# Mutating a nanobody against a Mesorhizobium glycosyltransferase

The target is a glycosyltransferase family 2 protein from an unclassified Mesorhizobium.

Target sequence: MTEASVVICADTLDRWDDLNAAIASVRRQTCPAREIILVVDNDEALLERARREIEGVFVTPNTNVRGLCGGRTTGAGLASAPVVAFLDDDAIADERWLDELLMPYAHPRVLGVGGRLEPLRRKPRPWWFLC

Starting nanobody, numbered sequentially rather than by an antibody scheme: QVQLQESGGGLVQAGDSLRLSCAASGRTSLIIAMGWFRQAPGKEREFVAGIYGPGDITHYADFVKGRFTISRDNVKNTVYLQMNSLKPEDTAVYYCAARARYTESFDESEFSYWGQGTQVTVSS

Computed backbone of the complex, before any changes:
């Protein structure tokens, strides 16, 4: 059975409500995510608040180059599922998003701002490839 | 909303091995870490081992490092504690615990869900 880890990158408390809506949309998926990883890029207040307030999400600081590429690399490196799916912190995933992405012939779908599917890799790709 | 059930305890002799299991049920998607604590008679409950997040990051108390191994079966929502080279001082009730939020600490106050405990007795 193919499963997906969902990686969400965030860098600002200004989108706190959007971030929580994005997370909620992943929880509503008809095909459940194996895990949700929130990578916080260079915002200690966001990191501390997310760790304190968000349940059932692995919250971690970005340990790679600052920015989206580094954040996605950090999250993909932690993912334990064979598929890694990326969702922007201001996007809402359709409830069938993961189900469709995991079908043998499914194509990635754009669901609001910035939904992506990336195959799990055992070796890191160069950061510019993930962008 | 999360229920934890331990199993695998028993009476063994010093030097023996034993494997504990902890099955999680209910809203298991809330769990980001699970661990084992133990309590000997007349003592406070103490951390033994924990397993955290994706990638199965493990932590061990100093007194058990090298003898015990924590692992997880994500399909069964079950966490195991393999206890090797058991000593009489390992005699205790072993509790499974789980939490829904990340913290840097493995203090027992950070764990919201607890099992009933399983007795491990190690005789000389």
């Amino acid at each position: 059975m193919t499963e997906a880890s969902v990686v969400i990158c965030a860098d600002t408390l200004d989108r706190w409500d959007d971030l929580n809506a994005a997370i909620a949309s992943v929880r509503r998926q008809t095909c459940p995510a194996r895990e949700i990883i929130l990578v916080v890029d260079n915002d200690e207040a966001l990191l501390e608040r997310a760790r304190r307030e968000i349940e059932g999400v692995f919250v971690t600081p970005n340990t790679n180059v600052r920015g989206l590429c580094g954040g996605r690399t950090t999250g993909a490196g932690l993912a334990s599922a064979p598929v890694v799916a990326f969702l922007d912190d201001d996007a809402i995933a359709d409830e069938r998003w993961l189900d469709e992405l995991l079908m043998p012939y499914a194509h990635p779908r754009v669901l609001g701002v910035g939904g992506r599917l990336e195959p799990l890799r055992r070796k890191p790709r160069p950061w510019w490839f993930l962008c | 909303q999360v229920q934890l059930q331990e199993s695998g305890g028993g009476l063994v002799q010093a030097g023996d091995s034993l494997r504990l299991s902890c099955a999680a049920s209910g809203r298991t998607s809330l769990i980001i870490a699970m661990g084992w604590f133990r309590q000997a008679p007349g003592k406070e409950r103490e951390f033994v081992a924990g397993i955290y997040g994706p990638g199965d990051i493990t932590h061990y108390a100093d007194f058990v490092k090298g003898r015990f191994t924590i692992s997880r079966d994500n399909v069964k929502n079950t966490v195991y504690l393999q206890m090797n080279s058991l000593k009489p001082e390992d005699t205790a009730v072993y509790y499974c615990a789980a939490r829904a939020r990340y913290t840097e600490s493995f203090d027992e106050s950070e764990f919201s869900y607890w099992g009933q405990g399983t007795q491990v007795t190690v005789s000389s």

All structures and outcomes here come from a structural model and are plausible predictions, unverified by measurement.

## 1. p.Pro54His

Pro54, in the binder's CDR2, rests against target Glu35, Ile37, Phe58 and Leu78. With histidine there, predicted binding is weaker, and the starting design remains the incumbent, the best so far. The variant cannot be placed reliably; the larger, polar ring may fit poorly on this mostly hydrophobic patch.

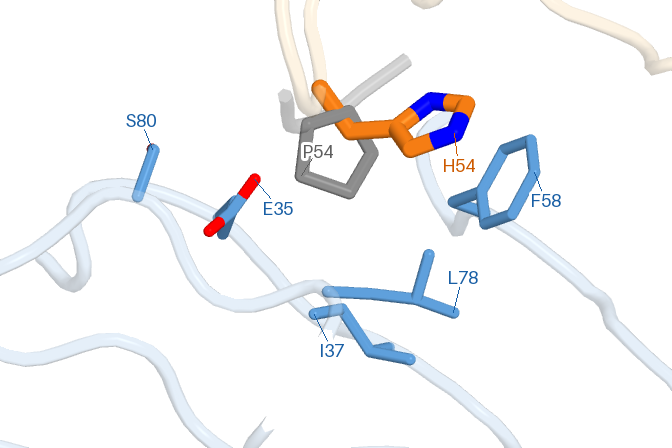
Binder p.Pro54His, old side chain gray and new orange, with target Glu35, Ile37, Phe58 and Leu78 in blue. Here and below, any dashes link polar atoms that lie close in one sampled model; a bond that most other predictions lack is treated as absent in the text.

## 2. p.Tyr52Asp + p.Arg101His

Binder Tyr52 in CDR2 touches target Phe58, while Arg101 in CDR3 forms a salt bridge with target Glu55 and a hydrogen bond to the target's Arg52 backbone. The calculation strongly disfavors the pair. No dependable pose emerges, and losing either the aromatic contact or the positive charge could be responsible.

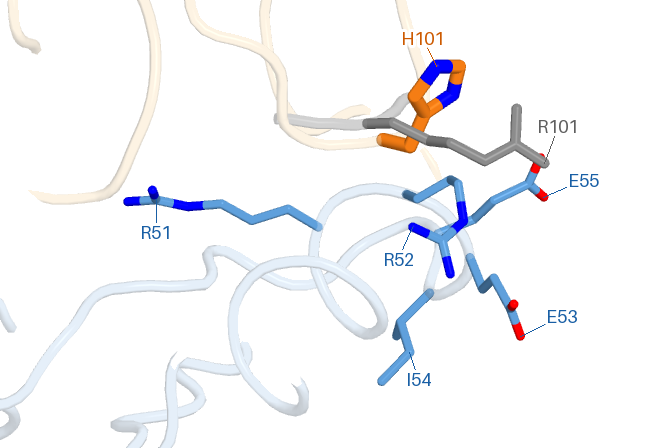
Binder p.Arg101His near target Arg52 and Glu55.

## 3. p.Pro54Lys

Lysine replaces the binder proline that lies against target Ile37 and Phe58. This is expected to hurt badly. The binding geometry is uncertain, but a long, charged side chain seems ill suited here, despite the nearby target Glu35.

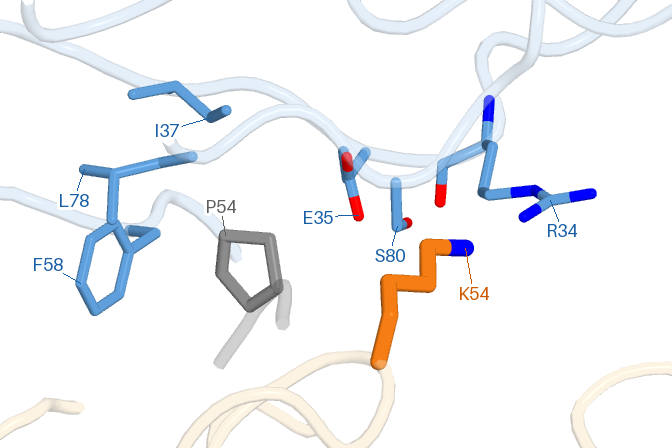
Binder p.Pro54Lys laid onto the earlier pose, with target Glu35, Ile37 and Phe58.

## 4. p.Ser29Met

Binder Ser29, in CDR1, only grazes target Arg27 and Gly56. Methionine has a positive predicted effect, and this variant becomes the incumbent. The new residue merely brushes target Gly56, so the contacts do not explain the gain.

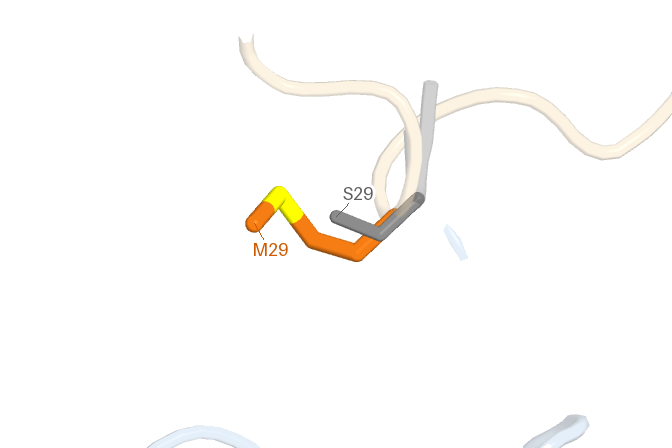
Binder p.Ser29Met, with no target residue close enough to draw.

## 5. p.Gly53Lys + p.Pro54Ala

In CDR2, binder Gly53 scarcely reaches target Phe58, while Pro54 covers the patch around target Ile37. The modelled interaction gets stronger, and both mutations are carried forward.

Lys53 hydrogen-bonds to the target's Arg34 backbone, and Ala54 retains contact with target Ile37 and Phe58. Binder Gly55 gains a backbone hydrogen bond with target Leu78, and binder Met29 settles against target Arg27, although binder Arg72 approaches the like-charged target Arg34. A compact alanine may let the loop reseat, but neither mutation can be credited alone.

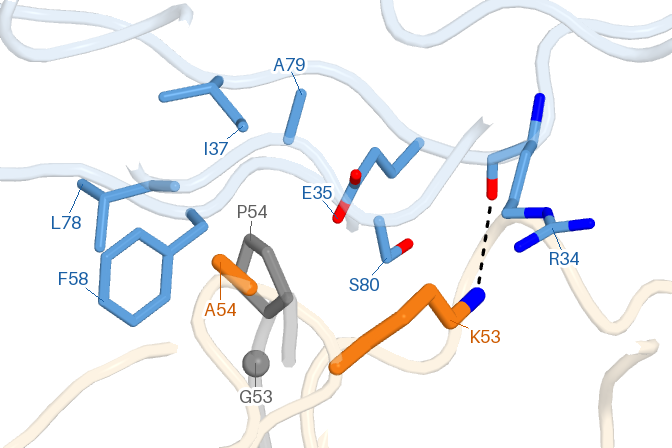
Binder p.Gly53Lys + p.Pro54Ala with target Arg34, Ile37, Phe58 and Leu78.

## 6. p.Ala54Gly + p.Tyr102Arg

Binder Ala54 touches target Ile37 and Phe58, and Tyr102 in CDR3 lies against target Arg51 and Phe58. Predicted binding is much weaker. The model finds no convincing arrangement. Glycine removes a packing methyl group and arginine may repel target Arg51; either could matter.

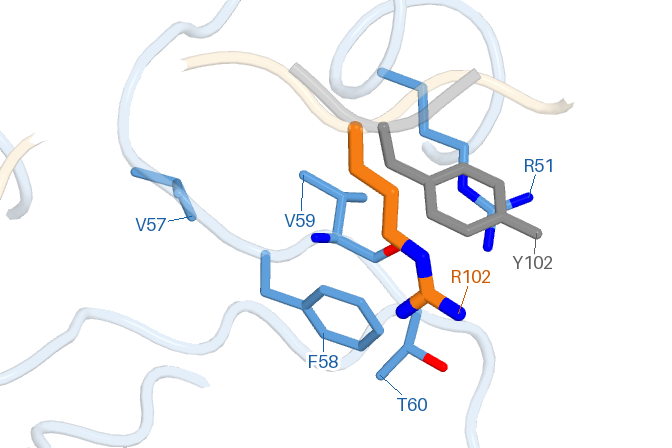
Binder p.Tyr102Arg laid onto the earlier pose, beside target Arg51 and Phe58.

## 7. p.Leu30Tyr + p.Ile32Phe

In CDR1, binder Leu30 skims target Gly56, while Ile32 sits against target Gly56, Val57 and Phe58. The predicted effect is strongly negative. With the pose unresolved, crowding by one or both new rings is only a possible explanation.

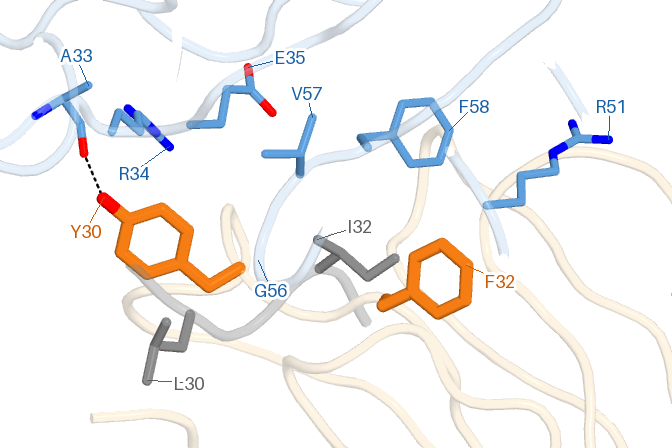
Binder p.Leu30Tyr + p.Ile32Phe with target Gly56, Val57 and Phe58.

## 8. p.Gly55Trp + p.Ala100Ser

Binder Gly55 shares a backbone hydrogen bond with target Leu78. Ala100, in CDR3, shares one with target Gly56 and touches target Glu55. The modelled interaction gets far weaker.

Trp55 leans on target Phe58 and Leu78 without the backbone bond, while binder Ile32 and Tyr52 lose their packing against that phenylalanine. Ser100 adds a hydrogen bond to target Glu55. The bulky indole may displace useful contacts, though its effect is not isolated.

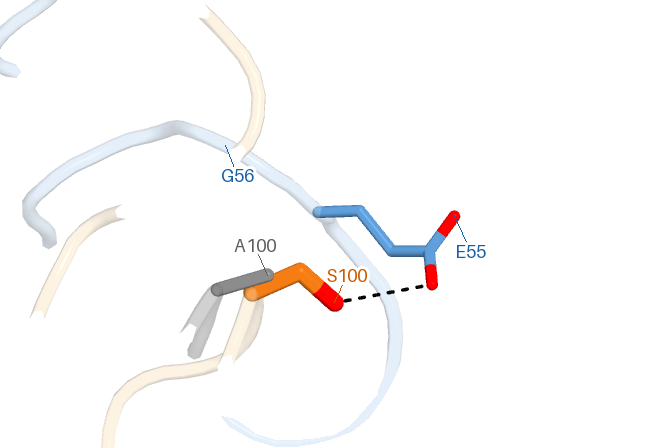
Binder p.Ala100Ser beside target Glu55 and Gly56.

## 9. p.Ala100Leu + p.Thr103Ser

Binder Ala100 meets target Glu55 and Gly56, whereas Thr103, also in CDR3, has no lasting target contact. The calculation favors this variant, and both mutations enter the incumbent.

Leu100 keeps alanine's contacts, and Ser103 stays uninvolved. Binder framework residue Asn74 exchanges a hydrogen bond to target Arg34 for packing. Leucine may cover more of target Glu55, but the contacts do not establish the cause.

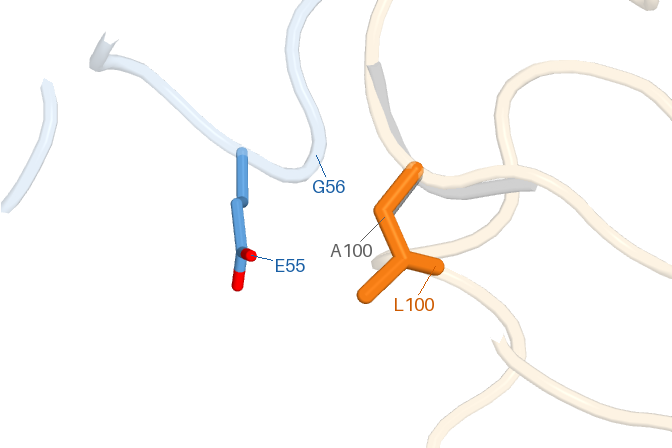
Binder p.Ala100Leu beside target Glu55 and Gly56.

## 10. p.Ile32Val

This mutation trims one carbon from binder Ile32, which contacts target Gly56, Val57 and Phe58. It is expected to hurt. Valine reaches the same residues but probably fills the space less completely.

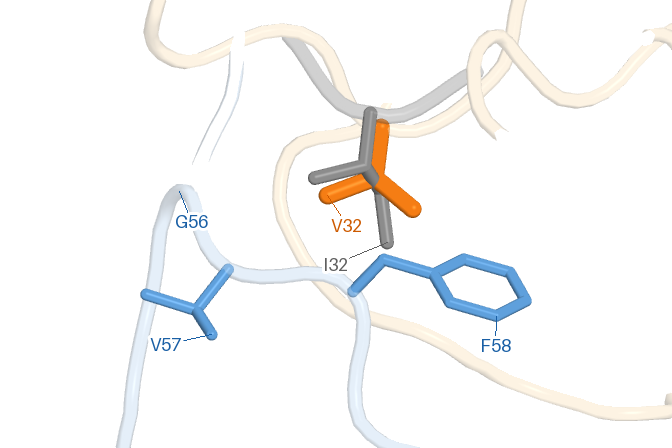
Binder p.Ile32Val against target Gly56, Val57 and Phe58.

## 11. p.Met29Arg + p.Ile32Thr

Binder Met29 rests on target Arg27, and binder Ile32 on the target stretch from Gly56 to Phe58. Predicted binding is far weaker, and no trustworthy pose results. Arginine could repel target Arg27, while threonine brings a smaller, polar group to a nonpolar contact.

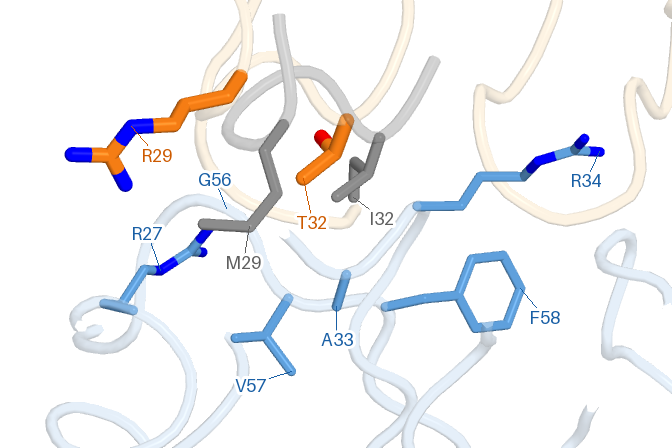
Binder p.Met29Arg + p.Ile32Thr with target Arg27, Val57 and Phe58.

## 12. p.Leu100Phe + p.Tyr102Gly

Binder Leu100 contacts target Glu55 and Gly56, and binder Tyr102 spans target Arg51 and Phe58. This combination is heavily disfavored by the calculation.

Phe100 preserves leucine's contacts, but Gly102 offers only a backbone hydrogen bond with target Arg51. Binder Glu104 gains a salt bridge to that arginine, while binder Ile32 leaves target Phe58 and binder Lys53 leaves target Arg34 and Glu35. The new polar bonds apparently cannot replace what is lost.

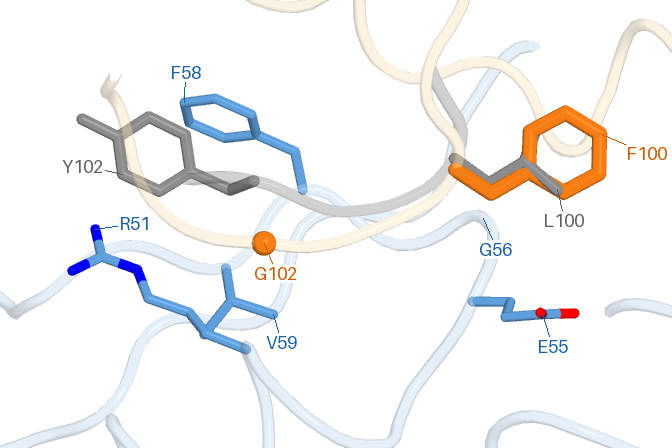
Binder p.Leu100Phe + p.Tyr102Gly with target Arg51, Glu55 and Phe58.

## 13. p.Ile57Val + p.Arg101Asn

Binder Ile57, in CDR2, lightly touches target Phe58 and Leu78; binder Arg101 engages target Arg52, Ile54 and Glu55. The predicted effect is large and negative. Neither replacement holds a steady target contact. Losing arginine's salt bridge and hydrogen bond is the likelier cause, though the mutations are not separated.

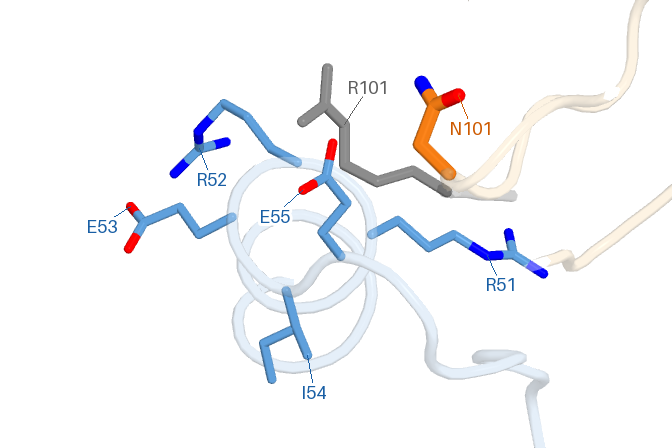
Binder p.Arg101Asn near target Arg52, Ile54 and Glu55.

## 14. p.Leu100Tyr + p.Tyr102Ser

Tyrosine replaces binder Leu100 beside target Glu55, and serine replaces the binder ring against target Arg51 and Phe58. The modelled interaction gets weaker.

Tyr100 keeps leucine's contacts. Ser102 touches target Phe58 and hydrogen-bonds to the target's Val59 backbone, while binder Glu104 pairs with target Arg51. These gains may only partly offset the missing ring and lost CDR2 contacts with target Glu35.

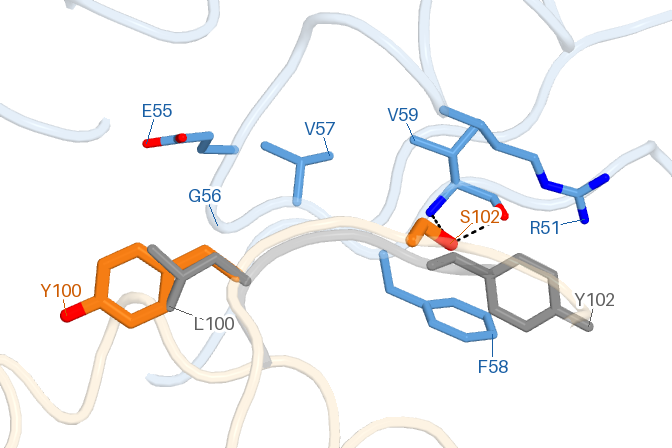
Binder p.Leu100Tyr + p.Tyr102Ser with target Arg51, Glu55, Phe58 and Val59.

## 15. p.Tyr102Leu

Binder Tyr102, the partner of target Arg51 and Phe58, now changes alone. Leucine is expected to hurt greatly. The pose is uncertain, but hydrophobicity alone appears insufficient: a flat ring probably suits these arginine and phenylalanine neighbors better.

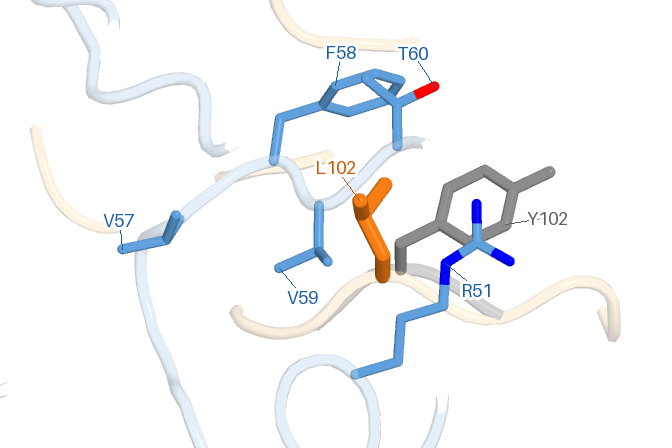
Binder p.Tyr102Leu laid onto the earlier pose, beside target Arg51 and Phe58.

## 16. p.Gly55Arg + p.Leu100Arg

Binder Gly55 and Leu100 form backbone hydrogen bonds with target Leu78 and Gly56, respectively. Predicted binding is essentially unchanged, so the incumbent stays.

Both bonds survive. Arg55 adds packing against target Leu78, and Arg100 a salt bridge with target Glu55. However, binder Met29, Lys53 and Ala54 each lose some packing, so gains and losses may cancel.

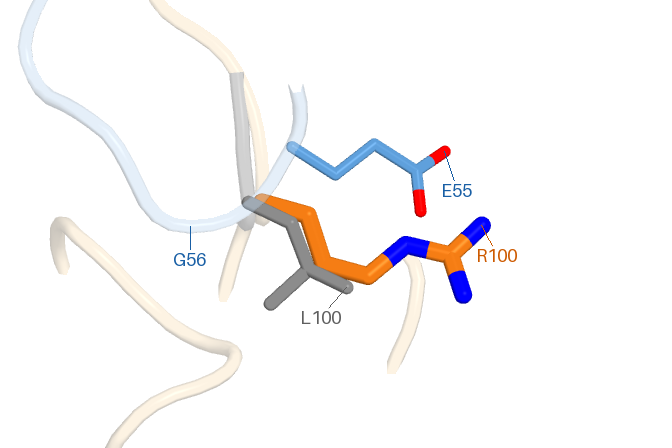
Binder p.Leu100Arg beside target Glu55 and Gly56.

## 17. p.Tyr102Asp

Aspartate replaces the binder tyrosine lying against target Arg51 and Phe58. The calculation sharply disfavors it. Asp102 forms a salt bridge with that arginine and still touches the phenylalanine, but the charge pair probably cannot repay the lost ring surface and the cost of shedding water.

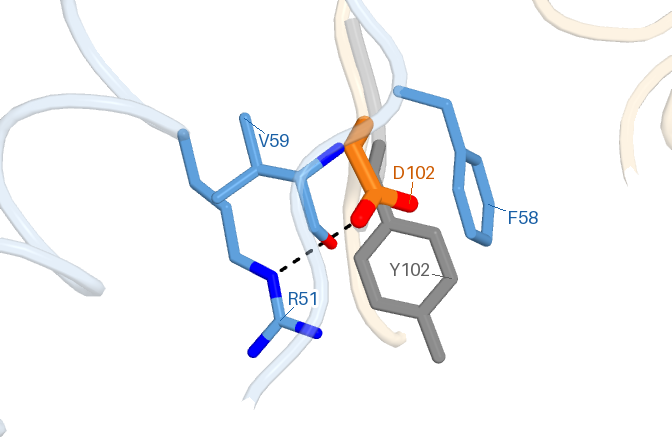
Binder p.Tyr102Asp with target Arg51, Phe58 and Val59.

## 18. p.Tyr52Asp + p.Arg101His

The mutations of variant 2 recur in the current incumbent, where binder Tyr52 touches target Phe58 and binder Arg101 engages target Arg52, Ile54 and Glu55. Predicted binding is again much weaker, with no reliable pose. The intervening gains apparently cannot cover the loss of both residues.

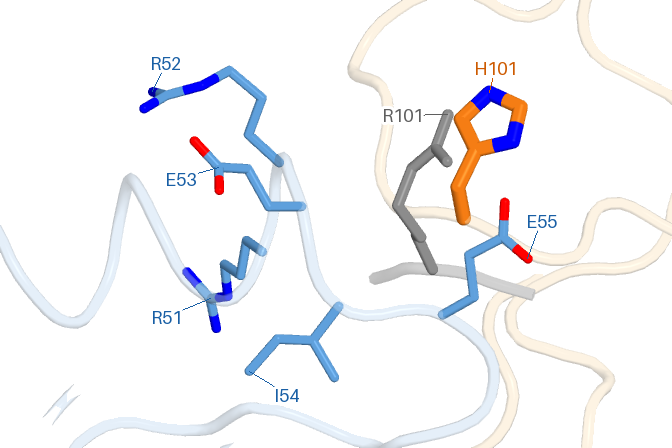
Binder p.Arg101His with target Arg52, Ile54 and Glu55.

## The final design and what the predictions favor

The best design is variant 9, carrying p.Ser29Met + p.Gly53Lys + p.Pro54Ala + p.Ala100Leu + p.Thr103Ser. Its predicted binding is far stronger than the starting nanobody's, and its interface is modelled with confidence.

Final sequence: QVQLQESGGGLVQAGDSLRLSCAASGRTMLIIAMGWFRQAPGKEREFVAGIYKAGDITHYADFVKGRFTISRDNVKNTVYLQMNSLKPEDTAVYYCAARLRYSESFDESEFSYWGQGTQVTVSS

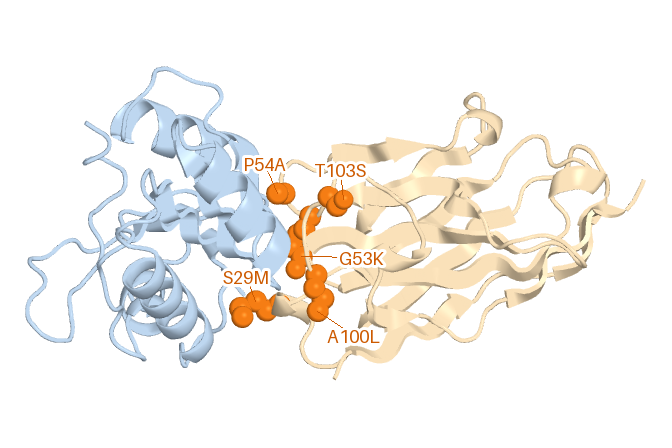
The final complex, target pale blue and binder pale orange, with side chains that differ from the start as orange spheres.

The predictions favor a binder that surrounds target Phe58 with closely fitting side chains: isoleucine at 32, tyrosines at 52 and 102, and a compact residue such as alanine at 54. Single mutations support Ile32 and Tyr102 directly. The evidence for binder Tyr52, and for Arg101 as the partner of target Glu55, comes only from paired changes.

Around this core, the calculation favors binder Met29, Lys53 together with Ala54, and backbone hydrogen bonds from binder positions 55 and 100 to target Leu78 and Gly56. Position 100 keeps its bond with every side chain tried, and the best design has leucine there.

In the binder, the predictions argue against large polar residues at 54, shortening Ile32, surrendering the Arg101 salt bridge and removing the ring at 102. New hydrogen bonds or salt bridges are not expected to compensate for disturbed packing around target Phe58.